User: What surface does this 64-residue minibinder cover on its target, a colanic acid biosynthesis acetyltransferase from the PVC group?

Target: MSDTPARTSPHSFKNRIMRVIWGIVQATVFRLSPRPLHGWRNMLLRMFGADLHPSARVYPRATIWAPWNLSMGERATIADDVDCYCVERITLGERVVVSQYSYLCGATHDFELRHRPLIPMPITIGAGTWIAADVFVGPGVTIGEESVVGARSSVFNDLPAWKVCVGSPAKPIRDRVMKDDPAPEGSA

Starting binder: MEDEYMEEFSRQYKELREKFTDEEFDKILTKIQIEFFDDPDNPEANGDPVDFQAYLVKKLKERL

In silico complex, binder last:
């Protein structure tokens, strides 16, 4: 079953035009926006087709390849200097945090062909999972809920829920333990 | 405010990252992360990104 809803020639061409327009918006009114204006950036992304909960936050120095391929749940966050390469759908569950300098790589190339065509592959990150700084998440990866991926890890394969994972390649090293004290303090 | 903390961490992390070679930085980070997550008595090991980021900055500075 390889019938992806392909971008036909007109859709692929239209997609390239929309990406140019988004690129201009992103380089200007998005990137230059005052940092506390989370609602402004959220609205811009949604205007370009992103499926964002109103409380989702994308910081000004983040790079979003194609907002129409991005989904973010309640209180999900993409920090500064994250490269969200959503050539295919990237879905961040509620409360997911993707920390600075990380790279969500939603495509690869078919190296068996001379021209190496781009192969889009989706990424899904389960609710409550935290991607620490400077992490690479490869195409087609699903990361389970409530996990942690440690700084500078490289994720090439799916990761389970409720684990702390580190390394290149990233591997679980222990269970994630959640302290059960009741004050839901603001996430500082 | 969370916004100020995020910006401060971004600046500190970038500065600290540049003070090591890539190989040194990978080795140091692996050790720091193991120390942070493997200590069952560490009150900061609850998986809160803010607590981890502060710990990371502190430990990187100690290795300068």
């Amino acid at each position: 079953m390889s019938d992806t809803p392909a971008r036909t020639s007109p859709h692929s061409f239209k997609n390239r035009i929309m990406r140019v327009i988004w690129g201009i918006v992103q380089a200007t009114v998005f990137r230059l926006s005052p940092r506390p204006l989370h609602g402004w950036r959220n609205m811009l992304l949604r205007m370009f087709g992103a499926d964002l909960h109103p409380s989702a936050r994308v910081y000004p120095r983040a790079t979003i390849w194609a907002p129409w391929n991005l989904s973010m749940g309640e209180r999900a966050t993409i920090a500064d200097d994250v490269d969200c390469y959503c050539v295919e759908r990237i879905t961040l569950g509620e409360r997911v945090v993707v920390s600075q300098y990380s790279y969500l790589c939603g495509a690869t190339h078919d190296f068996e062909l001379r021209h190496r065509p781009l192969i889009p592959m989706p990424i899904t990150i389960g609710a409550g999972t935290w991607i620490a700084a400077d992490v690479f998440v490869g195409p087609g990866v699903t990361i389970g809920e409530e996990s942690v991926v440690g700084a500078r890890s490289s994720v090439f394969n799916d990761l389970p829920a409720w684990k702390v994972c580190v390394g290149s390649p990233a591997k679980p090293i222990r269970d994630r333990v959640m302290k059960d004290d009741p004050a839901p303090e603001g996430s500082a | 405010m969370e916004d100020e903390y995020m910006e401060e961490f971004s600046r500190q992390y970038k500065e600290l990252r540049e003070k090591f070679t890539d190989e040194e930085f990978d080795k140091i980070l692996t050790k720091i992360q193991i120390e942070f997550f493997d200590d069952p008595d560490n009150p900061e090991a609850n998986g809160d990104p803010v607590d981890f980021q502060a710990y990371l900055v502190k430990k990187l500075k100690e290795r300068l």

Model: It covers a stretch of loops and the neighboring strands. The binder's first helix lies along target R35, Q100, Y101 and D134, its second runs from target R152 toward V164 and R174, and its third meets target W130. All structures and binding effects here are computed, not measured.

User: What does the binder mutation D48E do?

Model: Predicted affinity is essentially unchanged. This loop residue only grazes target W130 as either aspartate or glutamate, so the extra length seems to offer nothing. The starting binder remains the working design.

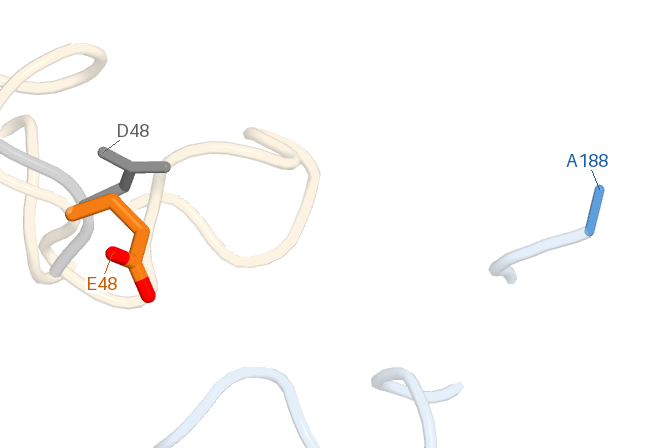
D48E near target A188, with the old side chain gray, the new one orange and target residues blue. Only one of the repeated predictions is pictured each time, with dashes for its possible hydrogen bonds; the discussion ignores those that don't recur across predictions.

User: And Q53T, in the third helix?

Model: The mutant is inferior by the score. Q53 lightly brushes target S99 and Q100, and with threonine the binder cannot be placed reliably. Threonine's branched side chain suits helices less well, but such faint contacts explain little.

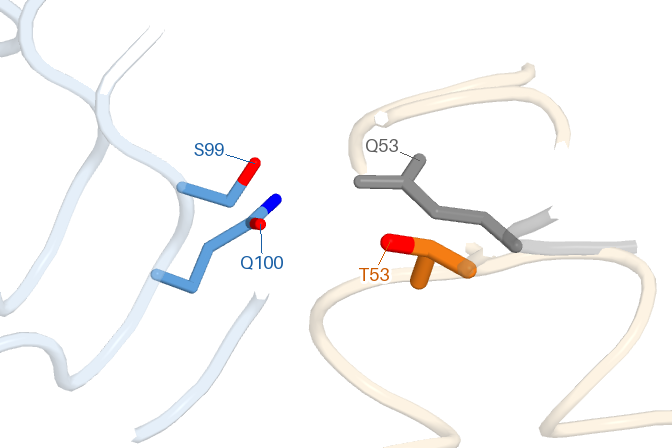
Q53T laid onto the earlier design's pose, beside target S99 and Q100.

User: What about a longer side chain there, Q53K?

Model: It is predicted to bind worse, again with an uncertain placement. Lysine is comfortable in helices, so branching cannot account for both results. Glutamine's neutral amide may suit the spot beside target Q100, and Q53 stays.

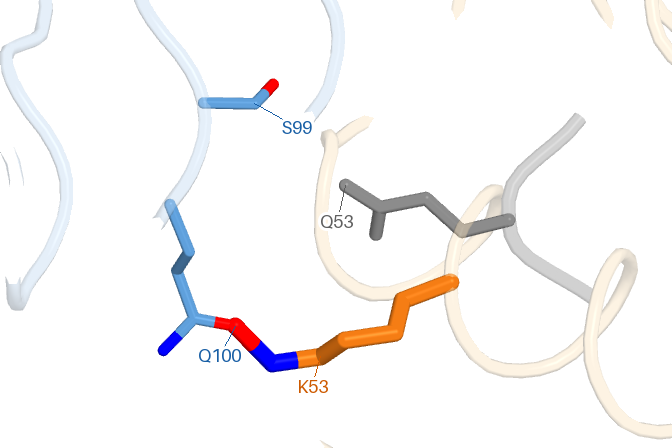
Q53K beside target S99 and Q100.

User: How does Y13K/P49V/Q53L fare?

Model: Predicted affinity decreases. In the working design, Y13 rests against target Y101, A133 and D134 and hydrogen-bonds to D134, while P49 lies on target W130. The mutant replaces both rings along with Q53 and has no dependable binding mode. No one mutation can be singled out.

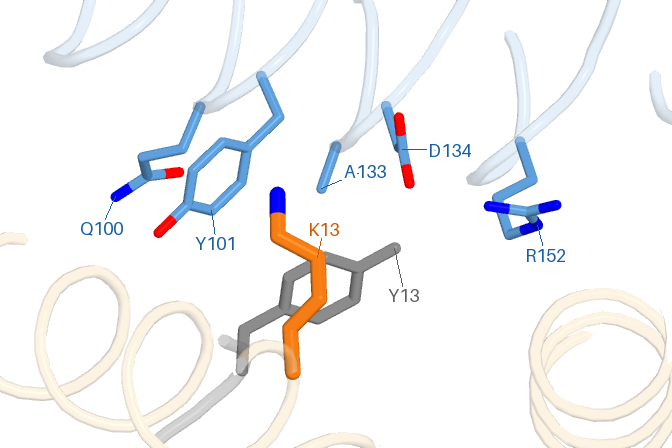
Y13K from the combined mutant, laid onto the earlier design's pose near target Y101, A133 and D134.

User: What happens with E7Q, in the first helix?

Model: This is predicted to boost binding. E7 forms salt bridges with target R35 and R61, but also sits near the negative target D80. Glutamine still leans on R35 without that like-charge pairing, and binder D3 picks up a salt bridge to R35. Removing the charge apparently gains more than it costs, and the working design takes Q7.

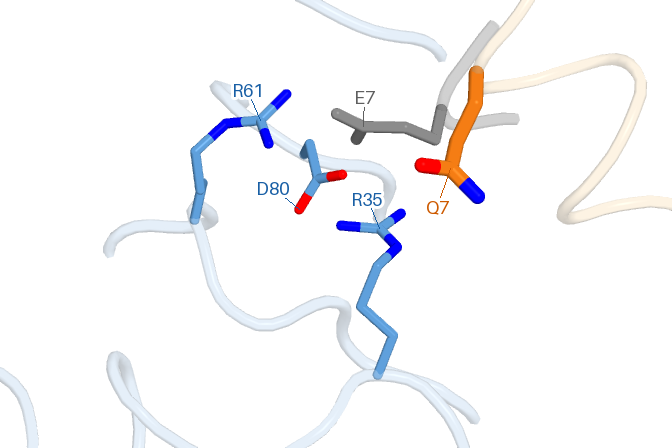
E7Q among target R35, R61 and D80.

User: And N46Y/D48Q/Q53I on that background?

Model: That combination is inferior by the score and is set aside. Binder N46 lies against target K179, D48 has no lasting partner, and Q53 skims target S99. The mutant's position on the target is unresolved, so the cause is unclear, though Q53 is again among the residues replaced.

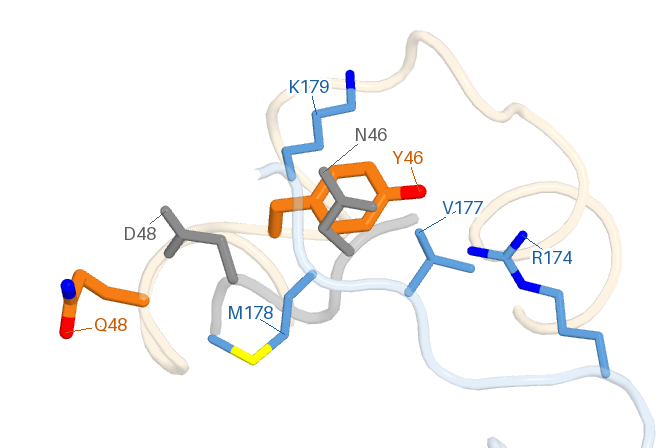
N46Y and D48Q near target R174, V177, M178 and K179.

User: What does S10T do?

Model: It is predicted to diminish binding sharply. S10, in the first helix, hydrogen-bonds to target Q100, whereas the threonine mutant finds no convincing fit. Threonine keeps the hydroxyl and adds a methyl group, which suggests there is little spare room here. The working design keeps serine.

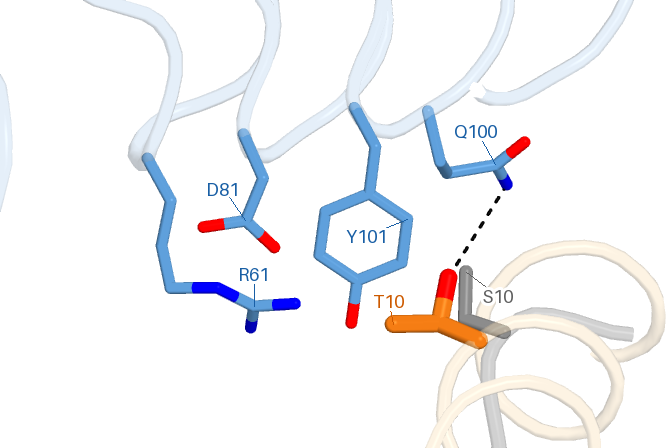
S10T beside target R61, D81, Q100 and Y101.

User: What about Q33N, in the second helix?

Model: Predicted affinity increases, and N33 joins the working design. Both amides touch target G150 and hydrogen-bond to the backbone of target A151, but asparagine nestles against V166 in place of A151. Binder F37 also gains contact with target W130, and binder F52 with target A132. The shorter side chain may let the surfaces settle closer.

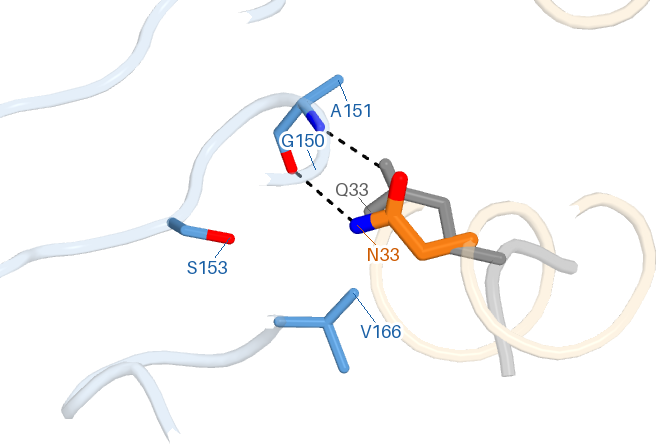
Q33N beside target G150, A151 and V166.

User: And N33P?

Model: The mutant is predicted to bind far worse, and its docking is uncertain. Proline has no side-chain amide to bond with the backbone of target A151, and it tends to kink helices. Either could matter, and N33 stays.

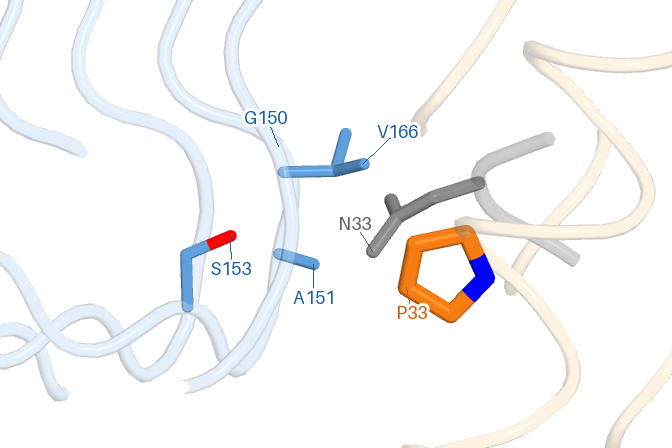
N33P beside target G150, A151 and V166.

User: How does D3E/S10L/P49L compare?

Model: It is far inferior by the score, with no reliable placement. In the working design, D3 pairs with target R35, S10 makes a backbone hydrogen bond with target Y101, and P49 touches target W130. Crowding by leucine at position 10 would agree with the threonine result, but the other mutations may contribute.

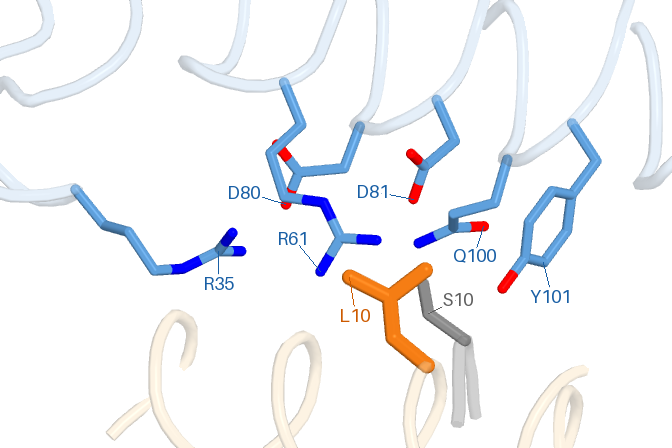
S10L from the combined mutant, near target R61, Q100 and Y101.

User: What about F9L/F37V/Q53R?

Model: Predicted affinity decreases steeply. F9 lies against target Q100 and A133. F37 covers a hydrophobic patch of target W130, V148 and V164 and has a backbone hydrogen bond with R174, while Q53 now hydrogen-bonds to target Q100. Smaller side chains in place of the rings could leave gaps, but the modelled complex is too uncertain to show that, and the effects cannot be separated.

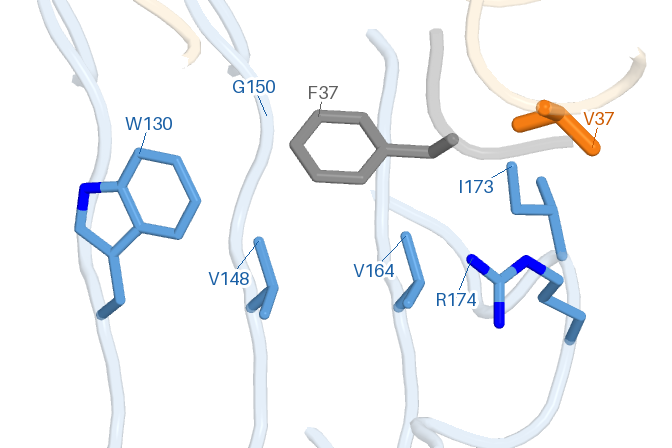
F37V from the combined mutant, laid onto the earlier design's pose near target W130, V148 and V164.

User: And M1D/S10A/P43L?

Model: This mutant is predicted to bind better and becomes the working design. A10 keeps the backbone hydrogen bond with target Y101 and now sits snugly against that residue. D1 gives up methionine's faint touch on target Y59 and V97. L43, unlike the proline, makes a backbone hydrogen bond with target K179, as does binder A45, and binder D48 pairs with target R176. Meanwhile binder M6, F37 and F52 lose contact with target A79, W130 and A132, respectively. Alanine fits the idea of a tight space at position 10, but the credit belongs to the set.

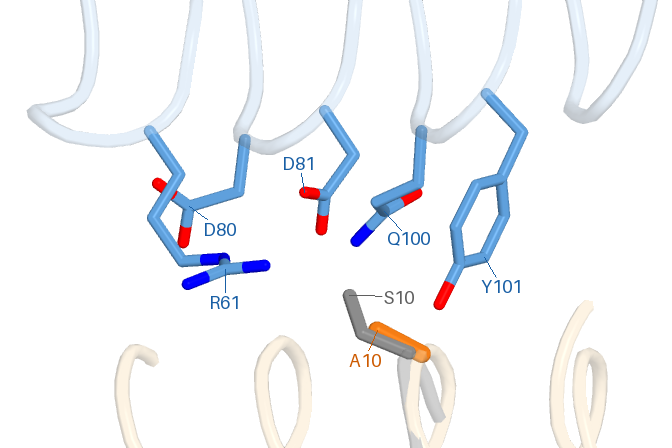
S10A from the combined mutant, beside target D81, Q100 and Y101.

User: What does Q7E, restoring the original glutamate, do now?

Model: It is predicted to diminish binding greatly. Glutamate forms a salt bridge with target R61 but loses glutamine's close contact with target R35. The contacts do not explain so large a drop, though both comparisons at this position favor the neutral residue. Q7 stays.

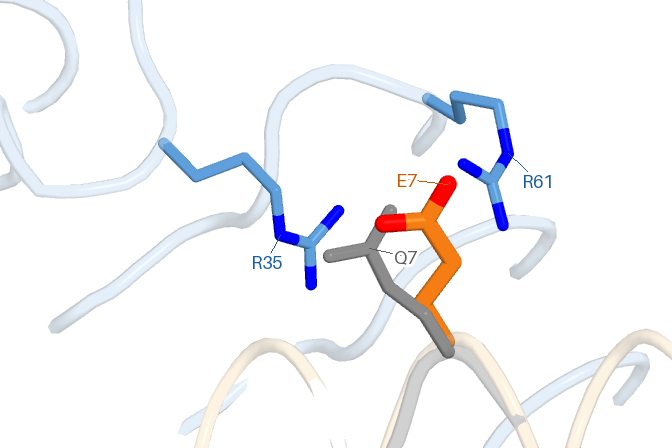
Q7E beside target R35 and R61.

User: What about F52Y, in the third helix?

Model: The mutant is far superior by the score, so Y52 is carried forward. The ring still rests on target W130 and A151, and the added hydroxyl hydrogen-bonds to the A151 backbone, plausibly anchoring an existing contact. Binder A10, K14 and T30 also gain contact with target Q100, Y101 and G167, respectively. Binder D3 lies less closely against target R35, and the backbone bonds from binder P40 and A45 to target K179 disappear.

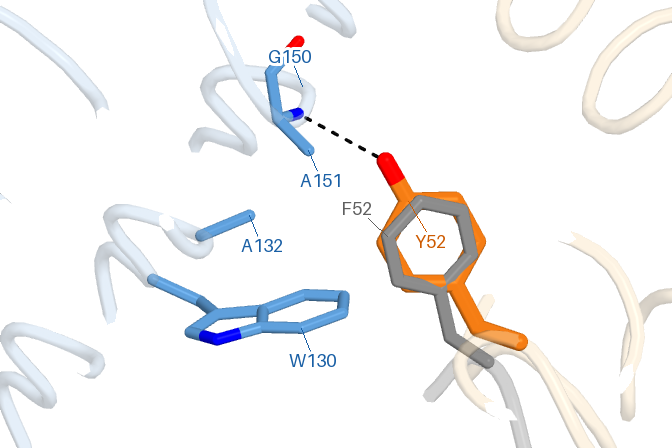
F52Y beside target W130, A132, G150 and A151.

User: And D26T, in the second helix?

Model: It is predicted to bind about equally well, and the working design keeps D26. The aspartate's salt bridge with target R152 gives way to a hydrogen bond and close contact from threonine, while binder D22 adds a backbone hydrogen bond with the same arginine. These seem to compensate for the lost charge.

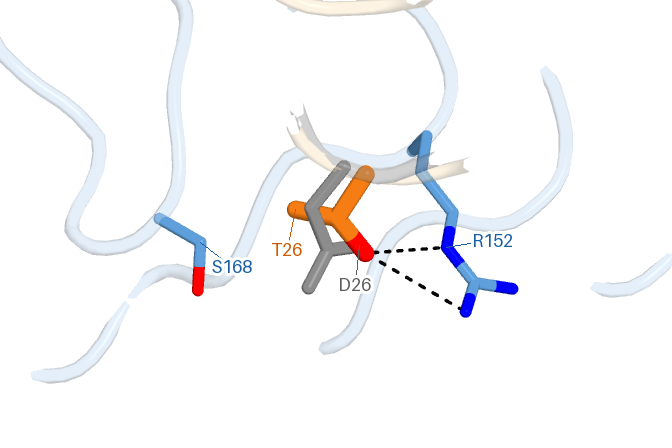
D26T beside target R152 and S168.

User: What does Y13K do by itself?

Model: Predicted affinity decreases markedly, leaving no trustworthy binding mode. Y13 lies against target Y101 and D134 and hydrogen-bonds to D134. Lysine could in principle pair with that aspartate, but it lacks the broad, flat ring, which is probably what this surface needs. Y13 stays.

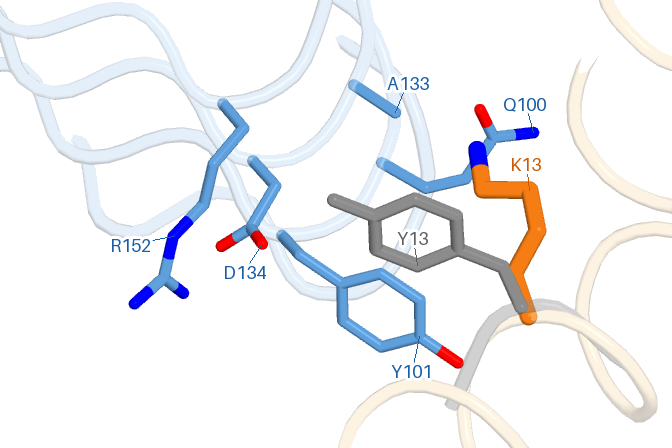
Y13K laid onto the earlier design's pose, near target Y101, A133 and D134.

User: Which design is best overall?

Model: The one carrying M1D/E7Q/S10A/Q33N/P43L/F52Y. It is predicted to bind far better than the starting binder, and its interface is modelled with confidence.

Final binder: DEDEYMQEFARQYKELREKFTDEEFDKILTKINIEFFDDPDNLEANGDPVDYQAYLVKKLKERL

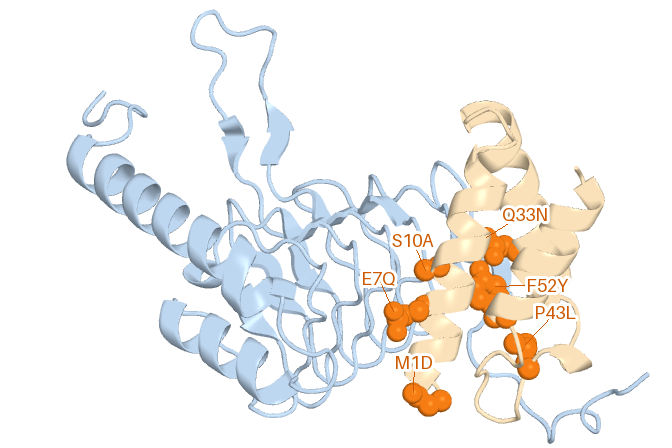
The final complex, with the target pale blue, the binder pale orange and side chains that differ from the start as orange spheres.

User: So what does this target want from a binder?

Model: Along the first helix, the predictions favor neutral glutamine at position 7 against target R35, a small residue at 10 beside target Q100 and Y101, and tyrosine at 13 against target Y101 and D134. They also favor hydrogen bonds to the backbone of target A151, from a short asparagine at 33 and a tyrosine at 52 whose ring meets target W130.

Binder F9, F37 and P49 supply nonpolar contact with target A133, V148, V164 and W130, though none is tested alone. Salt bridges join binder D3, R17, D38 and D48 to target R35, D134, R174 and R176, respectively, and binder D22 and D26 to target R152. Position 26 also tolerates neutral threonine.

The predictions argue against glutamate at 7, anything bulkier than serine at 10, lysine at 13 and proline at 33. They also favor keeping glutamine at 53, despite its sparse contacts.